The starting design is an 85-residue minibinder that lays its first and third helices against a plasmid stabilization system protein from Leptonema illini. All structures and binding outcomes here come from computation, and none from measurement.

Target sequence: MKRYKFGEHARQELILTTKGYRAISASLSRRFVKEFQATLSTIRQFPEIGVQSYGGAQKFHLDVFKYTIVYIVLDDIVHIVAVAPQRKKPGYWKDRLRNIHQ

Starting binder sequence: MTLEELVKEFVRALGRILADPYDNAGDVREASRLAKEVKEAAAKDPDGAELIERLEALVEYLKRSWPRRYGFPLKDFDNFKRILA

A model of the two together, with the target as the first chain:
Amino acid sequence: MKRYKFGEHARQELILTTKGYRAISASLSRRFVKEFQATLSTIRQFPEIGVQSYGGAQKFHLDVFKYTIVYIVLDDIVHIVAVAPQRKKPGYWKDRLRNIHQ
Amino acid sequence: MTLEELVKEFVRALGRILADPYDNAGDVREASRLAKEVKEAAAKDPDGAELIERLEALVEYLKRSWPRRYGFPLKDFDNFKRILA
């Protein structure tokens, strides 16, 4: 299972999304976190599962919650670029790739 | 192709199926072919049994976690698992 790191913006997206669901109900927030963790675990075991996207990044969506994990594998590390709402403008995260390649 | 390369291609095909539930017949055929090649290559590899077990677990996880999606190819995922077994 590959190691992983959250980019700064992706970490904030996860925190804000989790808090948003918690404001609706604790149960909904727990379900989101559980599905997020399971999706991340799949990516860490089989990084090739994600569909290719801009700049070598890959995307793999959650099933129930309309979010996509955007990631890039560099030096055998899964870098989480975005926790992206599917309704948001495609590719809004592209500028984040510069910080990972540094 | 090595066992590792075959596994990566199989997993990529699974990802494409999940990304396009309306038009996946070609990717289903490719995943079925790759599953057979993975099974054959794994039989010759000392780590092959463990890798097959992990791939079976992946296919089962995807089948159980994703059936709510419209057009999910449940029977084809059952077939992938059967081929790998």

On binder helix 1, Lys8 and Arg12 rest against target Glu48, Val11 fits against target Phe46, Glu48 and Ile49, and Leu18 meets target Phe60. On helix 3, Arg54, Leu55 and Leu58 gather around target Phe46, and Tyr61 touches target Ala38. Further along, binder Trp66 and Arg69 face the target stretch from Phe60 to Asp63. Every change is made on the binder, starting from the running best.

## Trial 1

Ser32 to Lys and Glu56 to Arg alter two residues with no lasting target contact. Following these changes, the complex shows essentially unchanged predicted binding. Neither new side chain engages the target, which probably explains why the extra positive charge matters so little.

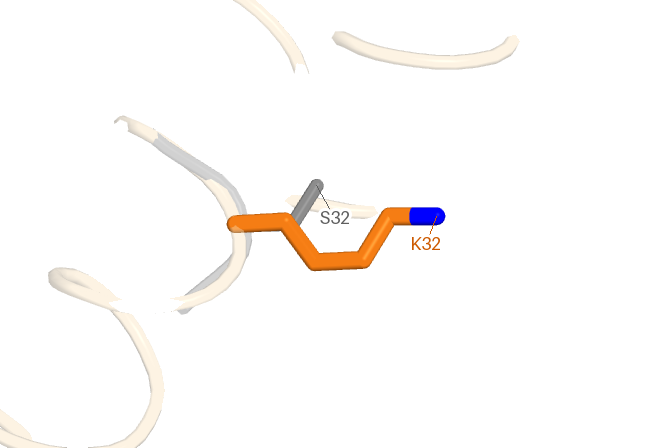
Ser32 to Lys, with no target residue near enough to draw; close-ups show the old side chain in gray, the new in orange and target residues in blue. Throughout, dashed lines are the polar contacts of just the one model drawn; the text counts only contacts that most of the models share.

## Trial 2

Leu14 to Ile changes a residue that grazes target Ile49, and Arg68 to Leu one that is clear of the target. The substitutions are about neutral for predicted affinity. Ile14 keeps the light touch and Leu68 makes none, so both sites seem peripheral here, although binder Arg54 slips off target Phe46.

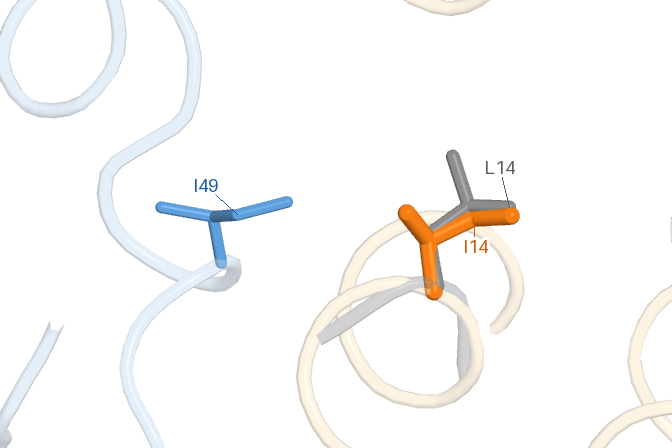
Leu14 to Ile beside target Ile49.

## Trial 3

The changes are Val11 to Thr, Gly15 to Gln and Trp66 to Arg. Val11 sits against target Phe46, Glu48 and Ile49, Gly15 skims target Ile49 and Val51, and Trp66 covers target Phe60, His61 and Asp63. This binder is predicted to hold the target more loosely.

Gln15 presses on target Ile49 and Val51, and Arg66 hydrogen-bonds to target His61. However, Thr11 loses target Phe46 and binder Leu18 leaves target Phe60. The new contacts may not repay that lost hydrophobic packing.

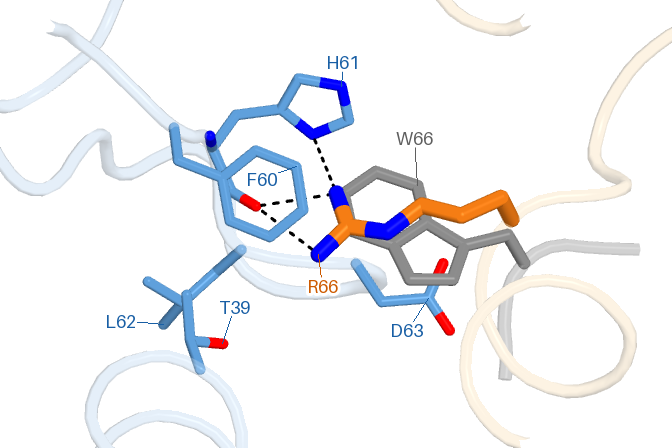
Trp66 to Arg with target Phe60, His61, Leu62 and Asp63.

## Trial 4

Val11 to Tyr, Arg54 to Phe and Tyr61 to Thr come together. The first two old residues share target Phe46, and Tyr61 touches target Ala38. Set against the running best, the variant is a far weaker binder in the prediction. No reliable pose emerges. Two added rings might crowd target Phe46, but the cause is uncertain.

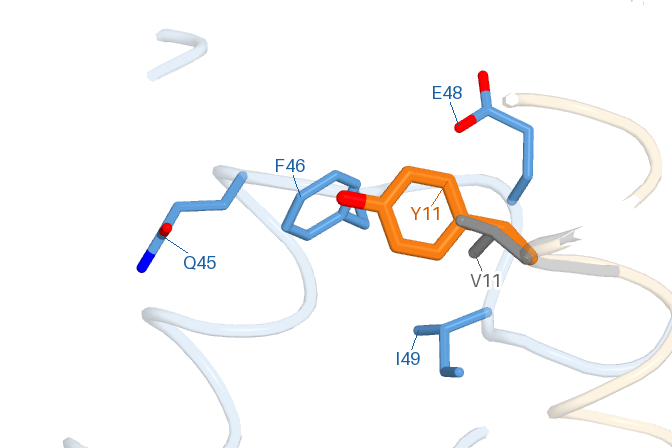
Val11 to Tyr, overlaid on the earlier pose, near target Phe46, Glu48 and Ile49.

## Trial 5

Leu55 to Met replaces a neighbor of target Phe46, while Arg68 to Phe replaces a residue with no stable contact. The pair seems to hurt predicted binding. Met55 still meets Phe46 and Phe68 stays clear of the target, so the contacts do not explain the drop.

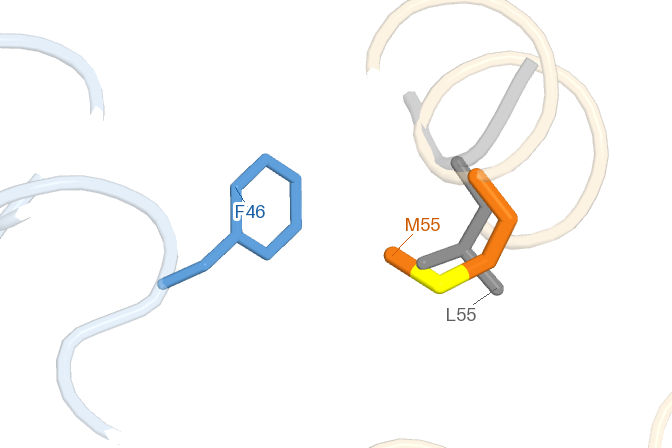
Leu55 to Met beside target Phe46.

## Trial 6

Arg12 to Leu affects a contact with target Glu48, and Arg54 to Glu and Leu58 to Gln affect contacts with target Phe46. For this set, the computed binding verdict is strongly unfavorable. The binder has no dependable placement. Plausibly, it suffers from losing positive charge near an acidic residue and gaining polar groups beside an aromatic ring.

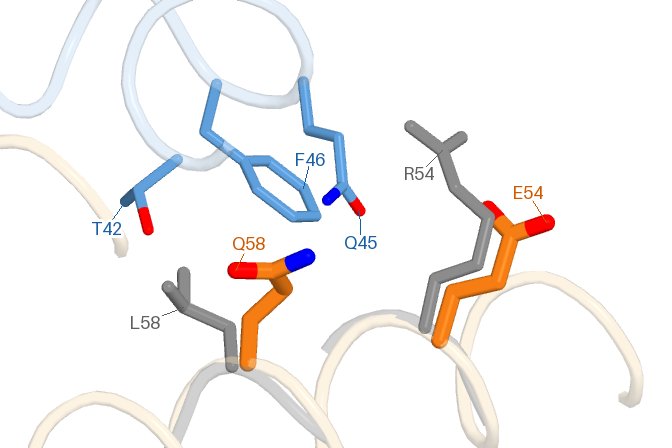
Arg54 to Glu and Leu58 to Gln, overlaid on the earlier pose, near target Thr42, Gln45 and Phe46.

## Trial 7

Lys8 to Trp changes a residue lying against target Glu48, and Leu58 to Lys one lying against target Phe46. With both in place, the complex shows greatly impaired predicted binding. Its arrangement is unresolved. Burying a lysine charge by Phe46 could be costly, as could fitting in the bulky tryptophan.

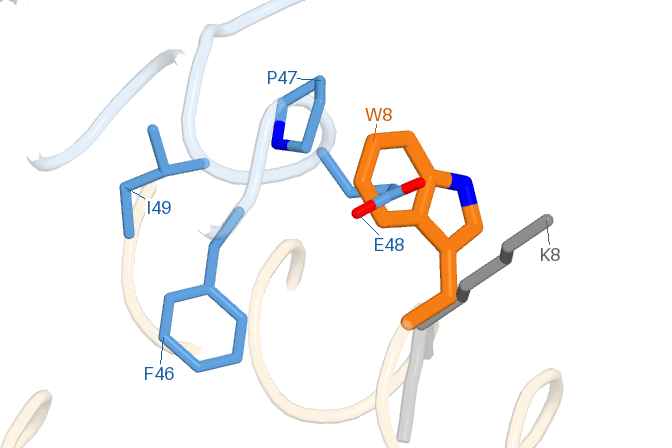
Lys8 to Trp, overlaid on the earlier pose, near target Phe46, Pro47, Glu48 and Ile49.

## Trial 8

This trial makes Arg12 to Lys, Arg54 to Leu and Trp66 to Val. Arg12 contacts target Glu48, Arg54 target Phe46, and Trp66 target Phe60, His61 and Asp63. The substitutions enhance predicted affinity, and all three enter the running best.

Lys12 stays on target Glu48, Leu54 only brushes target Gln45 and Phe46, and Val66 makes no regular contact. Nearby, binder Ser65 now hydrogen-bonds to target Asp63, Arg68 settles against the same aspartate, and Arg69 reaches target Phe60. Binder Tyr61 eases off target Ala38. Removing the large tryptophan may give its polar neighbors room to engage.

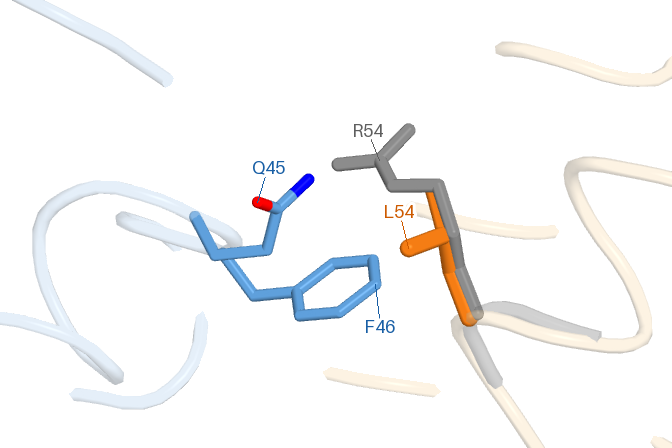
Arg54 to Leu beside target Gln45 and Phe46.

## Trial 9

Lys8 to Tyr and Lys12 to Tyr replace two partners of target Glu48. Arg69 to Asn replaces a residue that hydrogen-bonds to target His61 and forms a salt bridge with target Asp63. The binder is expected to grip much more loosely. No trustworthy pose results, perhaps because positive charge disappears opposite both acidic residues at once.

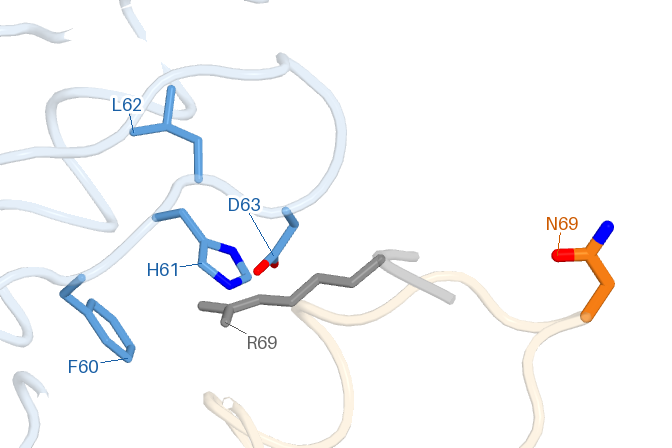
Arg69 to Asn, overlaid on the earlier pose, near target Phe60, His61 and Asp63.

## Trial 10

Ala19 to Ser changes a residue just within reach of target Val51, and Arg69 to Phe changes the partner of target His61 and Asp63. Compared with the running best, this variant is a much weaker binder as modelled.

Ser19 lies closer against target Val51, but Phe69 makes no lasting contact, and binder Ser65 and Arg68 both let go of target Asp63. A phenyl ring offers neither charge nor hydrogen-bond donors, which suggests that the polar cluster depends on Arg69.

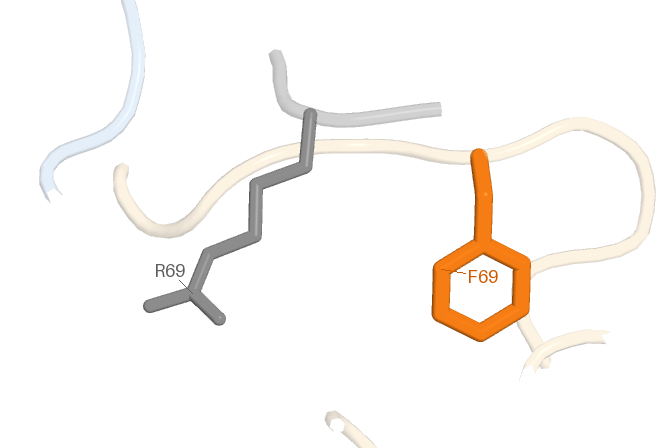
Arg69 to Phe, with the old binder overlaid on the new pose and no target residue near enough to draw.

## Trial 11

The changes are Lys8 to Arg by target Glu48, Leu58 to Tyr by target Phe46, and Arg69 to Gln by target His61 and Asp63. Together they appear to hurt predicted binding badly. The pose is uncertain. Arg8 keeps its charge, so likelier causes are the bulk of Tyr58 and the inability of Gln69 to form a salt bridge.

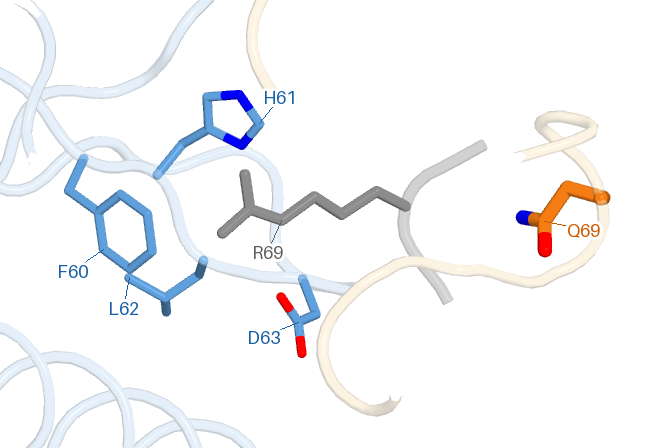
Arg69 to Gln, overlaid on the earlier pose, near target Phe60, His61 and Asp63.

## Trial 12

Pro67 to Tyr and Arg82 to Ala involve residues that do not regularly touch the target. The computed verdict on binding is roughly neutral, and the running best stands. Both new residues also stay off the target. Binder Leu62 picks up target Ile49 while Arg69 leaves target Phe60, apparently with little net effect.

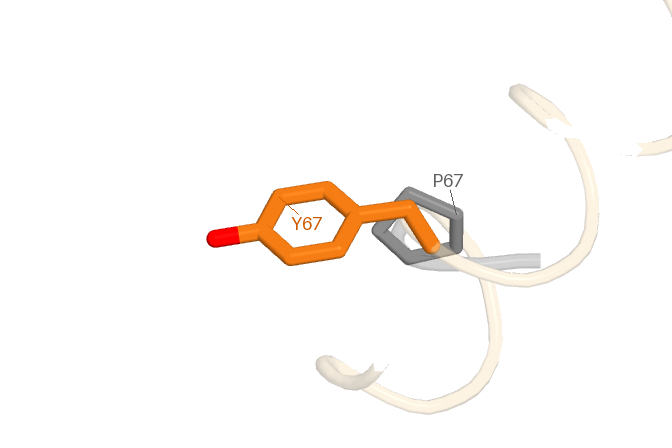
Pro67 to Tyr, with no target residue near enough to draw.

## Trial 13

Val11 to Ile comes with Tyr61 to Phe and Tyr70 to Asn. Val11 nestles against target Phe46, Glu48 and Ile49, Tyr61 skims target Ala38, Thr39, Thr42 and Asp63, and Tyr70 grazes target His61. After these changes, the complex shows severely impaired predicted binding.

Ile11 keeps the same partners, Phe61 rests on target Ala38, and Asn70 loses touch. Binder Ser65 loses its hydrogen bond to target Asp63, and Arg68 its packing there. Even mild-looking swaps may unsettle this cluster, though no single change can be blamed.

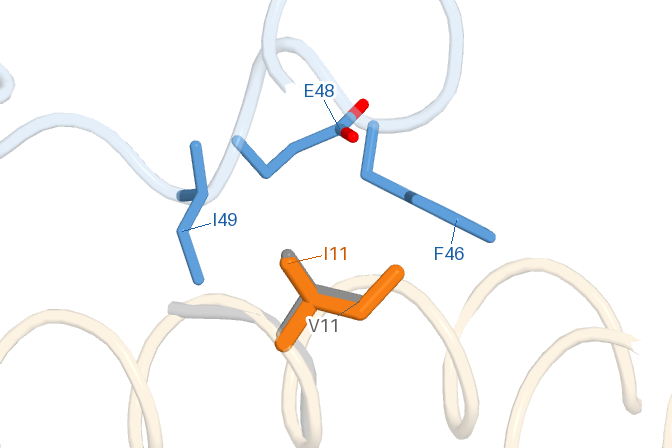
Val11 to Ile with target Phe46, Glu48 and Ile49.

## Trial 14

This trial combines Lys12 to Tyr, Leu55 to Val and Leu62 to Phe. Lys12 contacts target Glu48, Leu55 contacts target Phe46, and Leu62 lightly touches target Ile49 and Phe60. The substitutions sharply reduce predicted affinity. No convincing pose remains. Reshaping the hydrophobic face while removing a charge may spoil the fit.

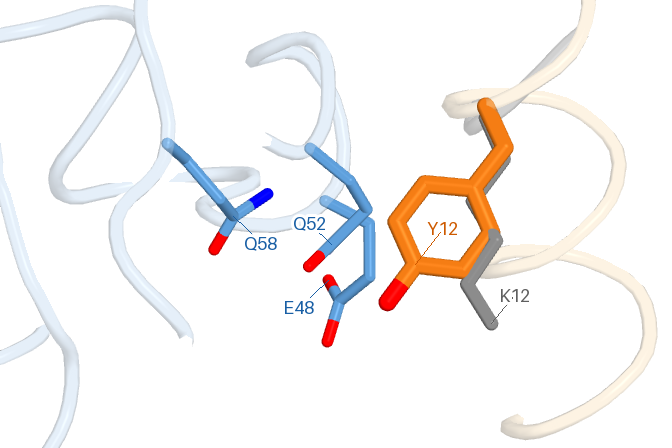
Lys12 to Tyr, overlaid on the earlier pose, near target Glu48, Gln52 and Gln58.

## Trial 15

The changes are Lys8 to Ala at target Glu48, Leu18 to Phe at target Phe60, and Tyr70 to Arg at the edge of target His61. This design is predicted to bind more loosely.

Ala8 still meets target Glu48, Phe18 spans target Phe60 and His61, and Arg70 has no lasting contact. Hydrophobic packing grows elsewhere, but the Ser65 hydrogen bond and Arg68 packing at target Asp63 are lost, which may outweigh it.

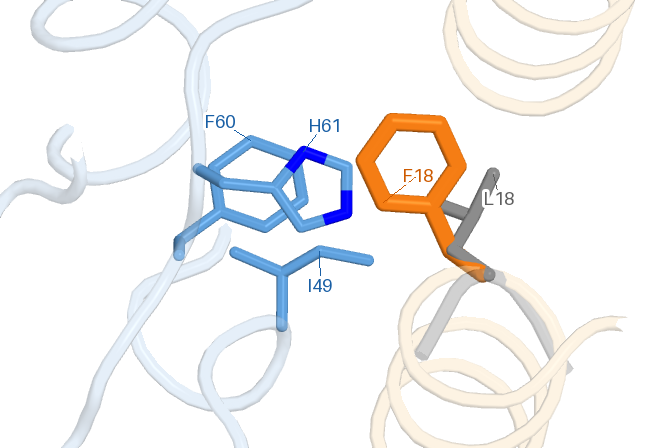
Leu18 to Phe with target Ile49, Phe60 and His61.

## Trial 16

Lys12 to Arg and Leu54 to Arg restore two starting residues. Lys12 lies on target Glu48, and Leu54 only brushes target Gln45 and Phe46. Against the running best, the variant is a stronger predicted binder, and both changes are carried forward.

Arg12 keeps target Glu48, and Arg54 regains full contact with target Phe46. Arginine's length and flat, charged tip may suit the aromatic ring better than leucine does, though the two changes are not tested separately.

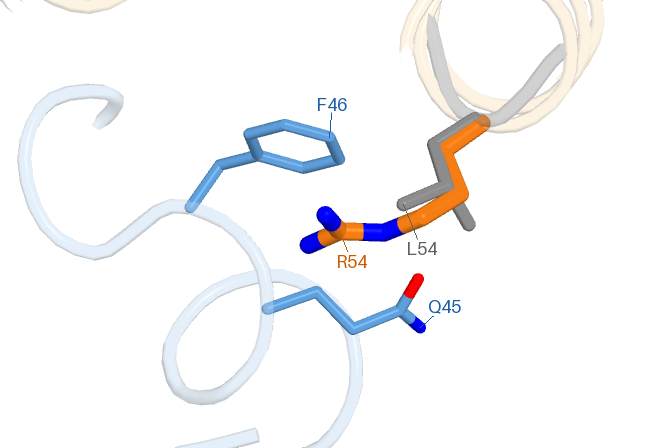
Leu54 to Arg beside target Gln45 and Phe46.

## Trial 17

Arg12 to Asn, Leu18 to Tyr and Arg69 to Glu replace partners of target Glu48, Phe60, and His61 with Asp63, respectively. The set seems to hurt predicted binding greatly.

Asn12 hydrogen-bonds to the backbone of target Glu48, and Tyr18 to target His61. Glu69, however, disengages, and both salt bridges to target Asp63 disappear. Repulsion between Glu69 and that aspartate is a likely contributor.

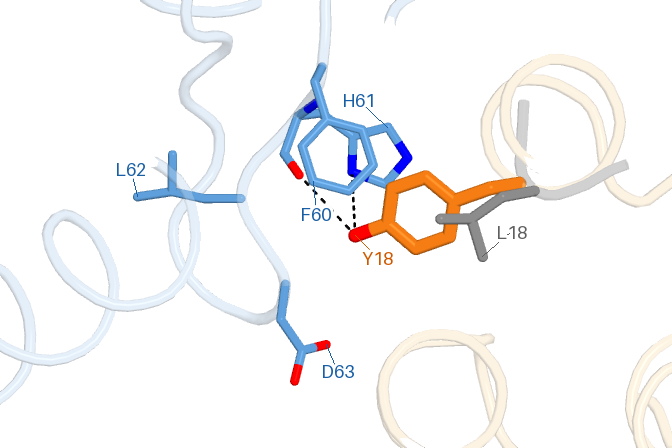
Leu18 to Tyr with target Phe60, His61, Leu62 and Asp63.

## Trial 18

Gly15 to Ala adds a methyl group where the binder skims target Ile49 and Val51, and Leu55 to Met alters a contact with target Phe46. The modelled binding verdict is strongly unfavorable.

Ala15 presses on target Ile49 and Met55 keeps target Phe46. Binder Leu18 leaves target Phe60, while Ser65 and Arg69 lose their bonds to target Asp63. Leu18 also pulls away with Gln15 in trial 3, so a side chain at position 15 may shift the binder.

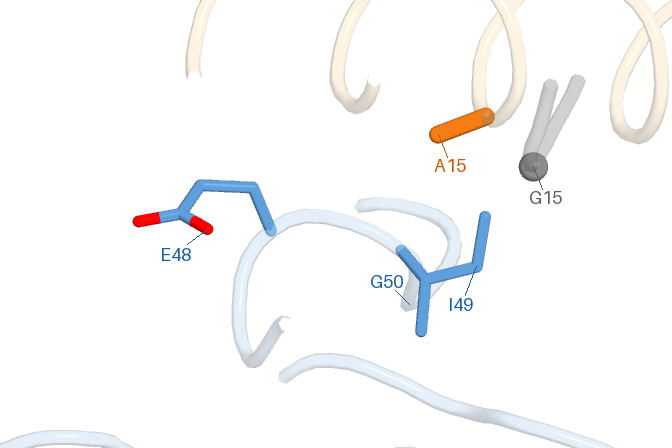
Gly15 to Ala with target Glu48, Ile49 and Gly50.

## Trial 19

The changes are Arg12 to Gln at target Glu48, Leu58 to Tyr at target Phe46, and Arg68 to Val, whose arginine forms a salt bridge with target Asp63. Following them, the complex shows heavily impaired predicted binding. No credible pose is found, as in every trial that replaces Leu58, although each of those includes other changes.

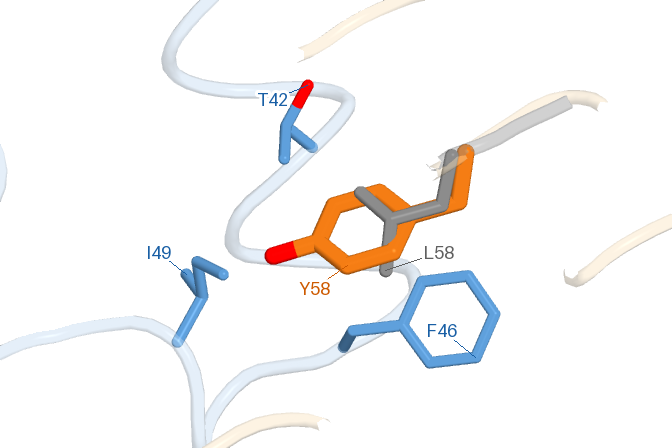
Leu58 to Tyr, overlaid on the earlier pose, near target Thr42, Phe46 and Ile49.

## The overall best

The best design comes from trial 16 and has a confidently modelled interface.

Final binder sequence: MTLEELVKEFVRALGRILADPYDNAGDVREASRLAKEVKEAAAKDPDGAELIERLEALVEYLKRSVPRRYGFPLKDFDNFKRILA

It is predicted to bind better than the start and differs only by Trp66 to Val, which isolates that change as beneficial. Val66 has no steady target contact when introduced, so its benefit is probably indirect, letting binder Ser65, Arg68 and Arg69 close around target Asp63.

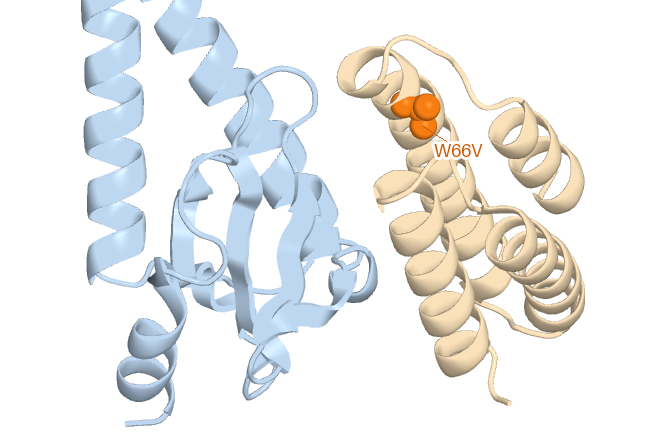
The final complex, with the target in pale blue, the binder in pale orange and the side chain that differs from the start as orange spheres.

## What the target wants

The predictions favor compact aliphatic side chains on the target's hydrophobic surface: binder Val11, Leu55 and Leu58 around Phe46, with Val11 also reaching Ile49, and Leu18 on Phe60. They favor glycine at binder position 15, Arg54 alongside target Phe46, and Lys8 and Arg12 facing target Glu48.

At target His61 and Asp63, they favor binder Arg69, supported by Ser65 and Arg68, with valine rather than tryptophan at position 66. Every variant replacing Arg69 or Leu58 is far weaker in the predictions.

The things to avoid appear to be polar or bulky residues at binder positions 11 and 58, lost positive charge opposite the two acidic target residues, and extra packing that disturbs the bonds to target Asp63. Most of these preferences are inferred from combined changes, so they are firmer for each patch than for any single residue.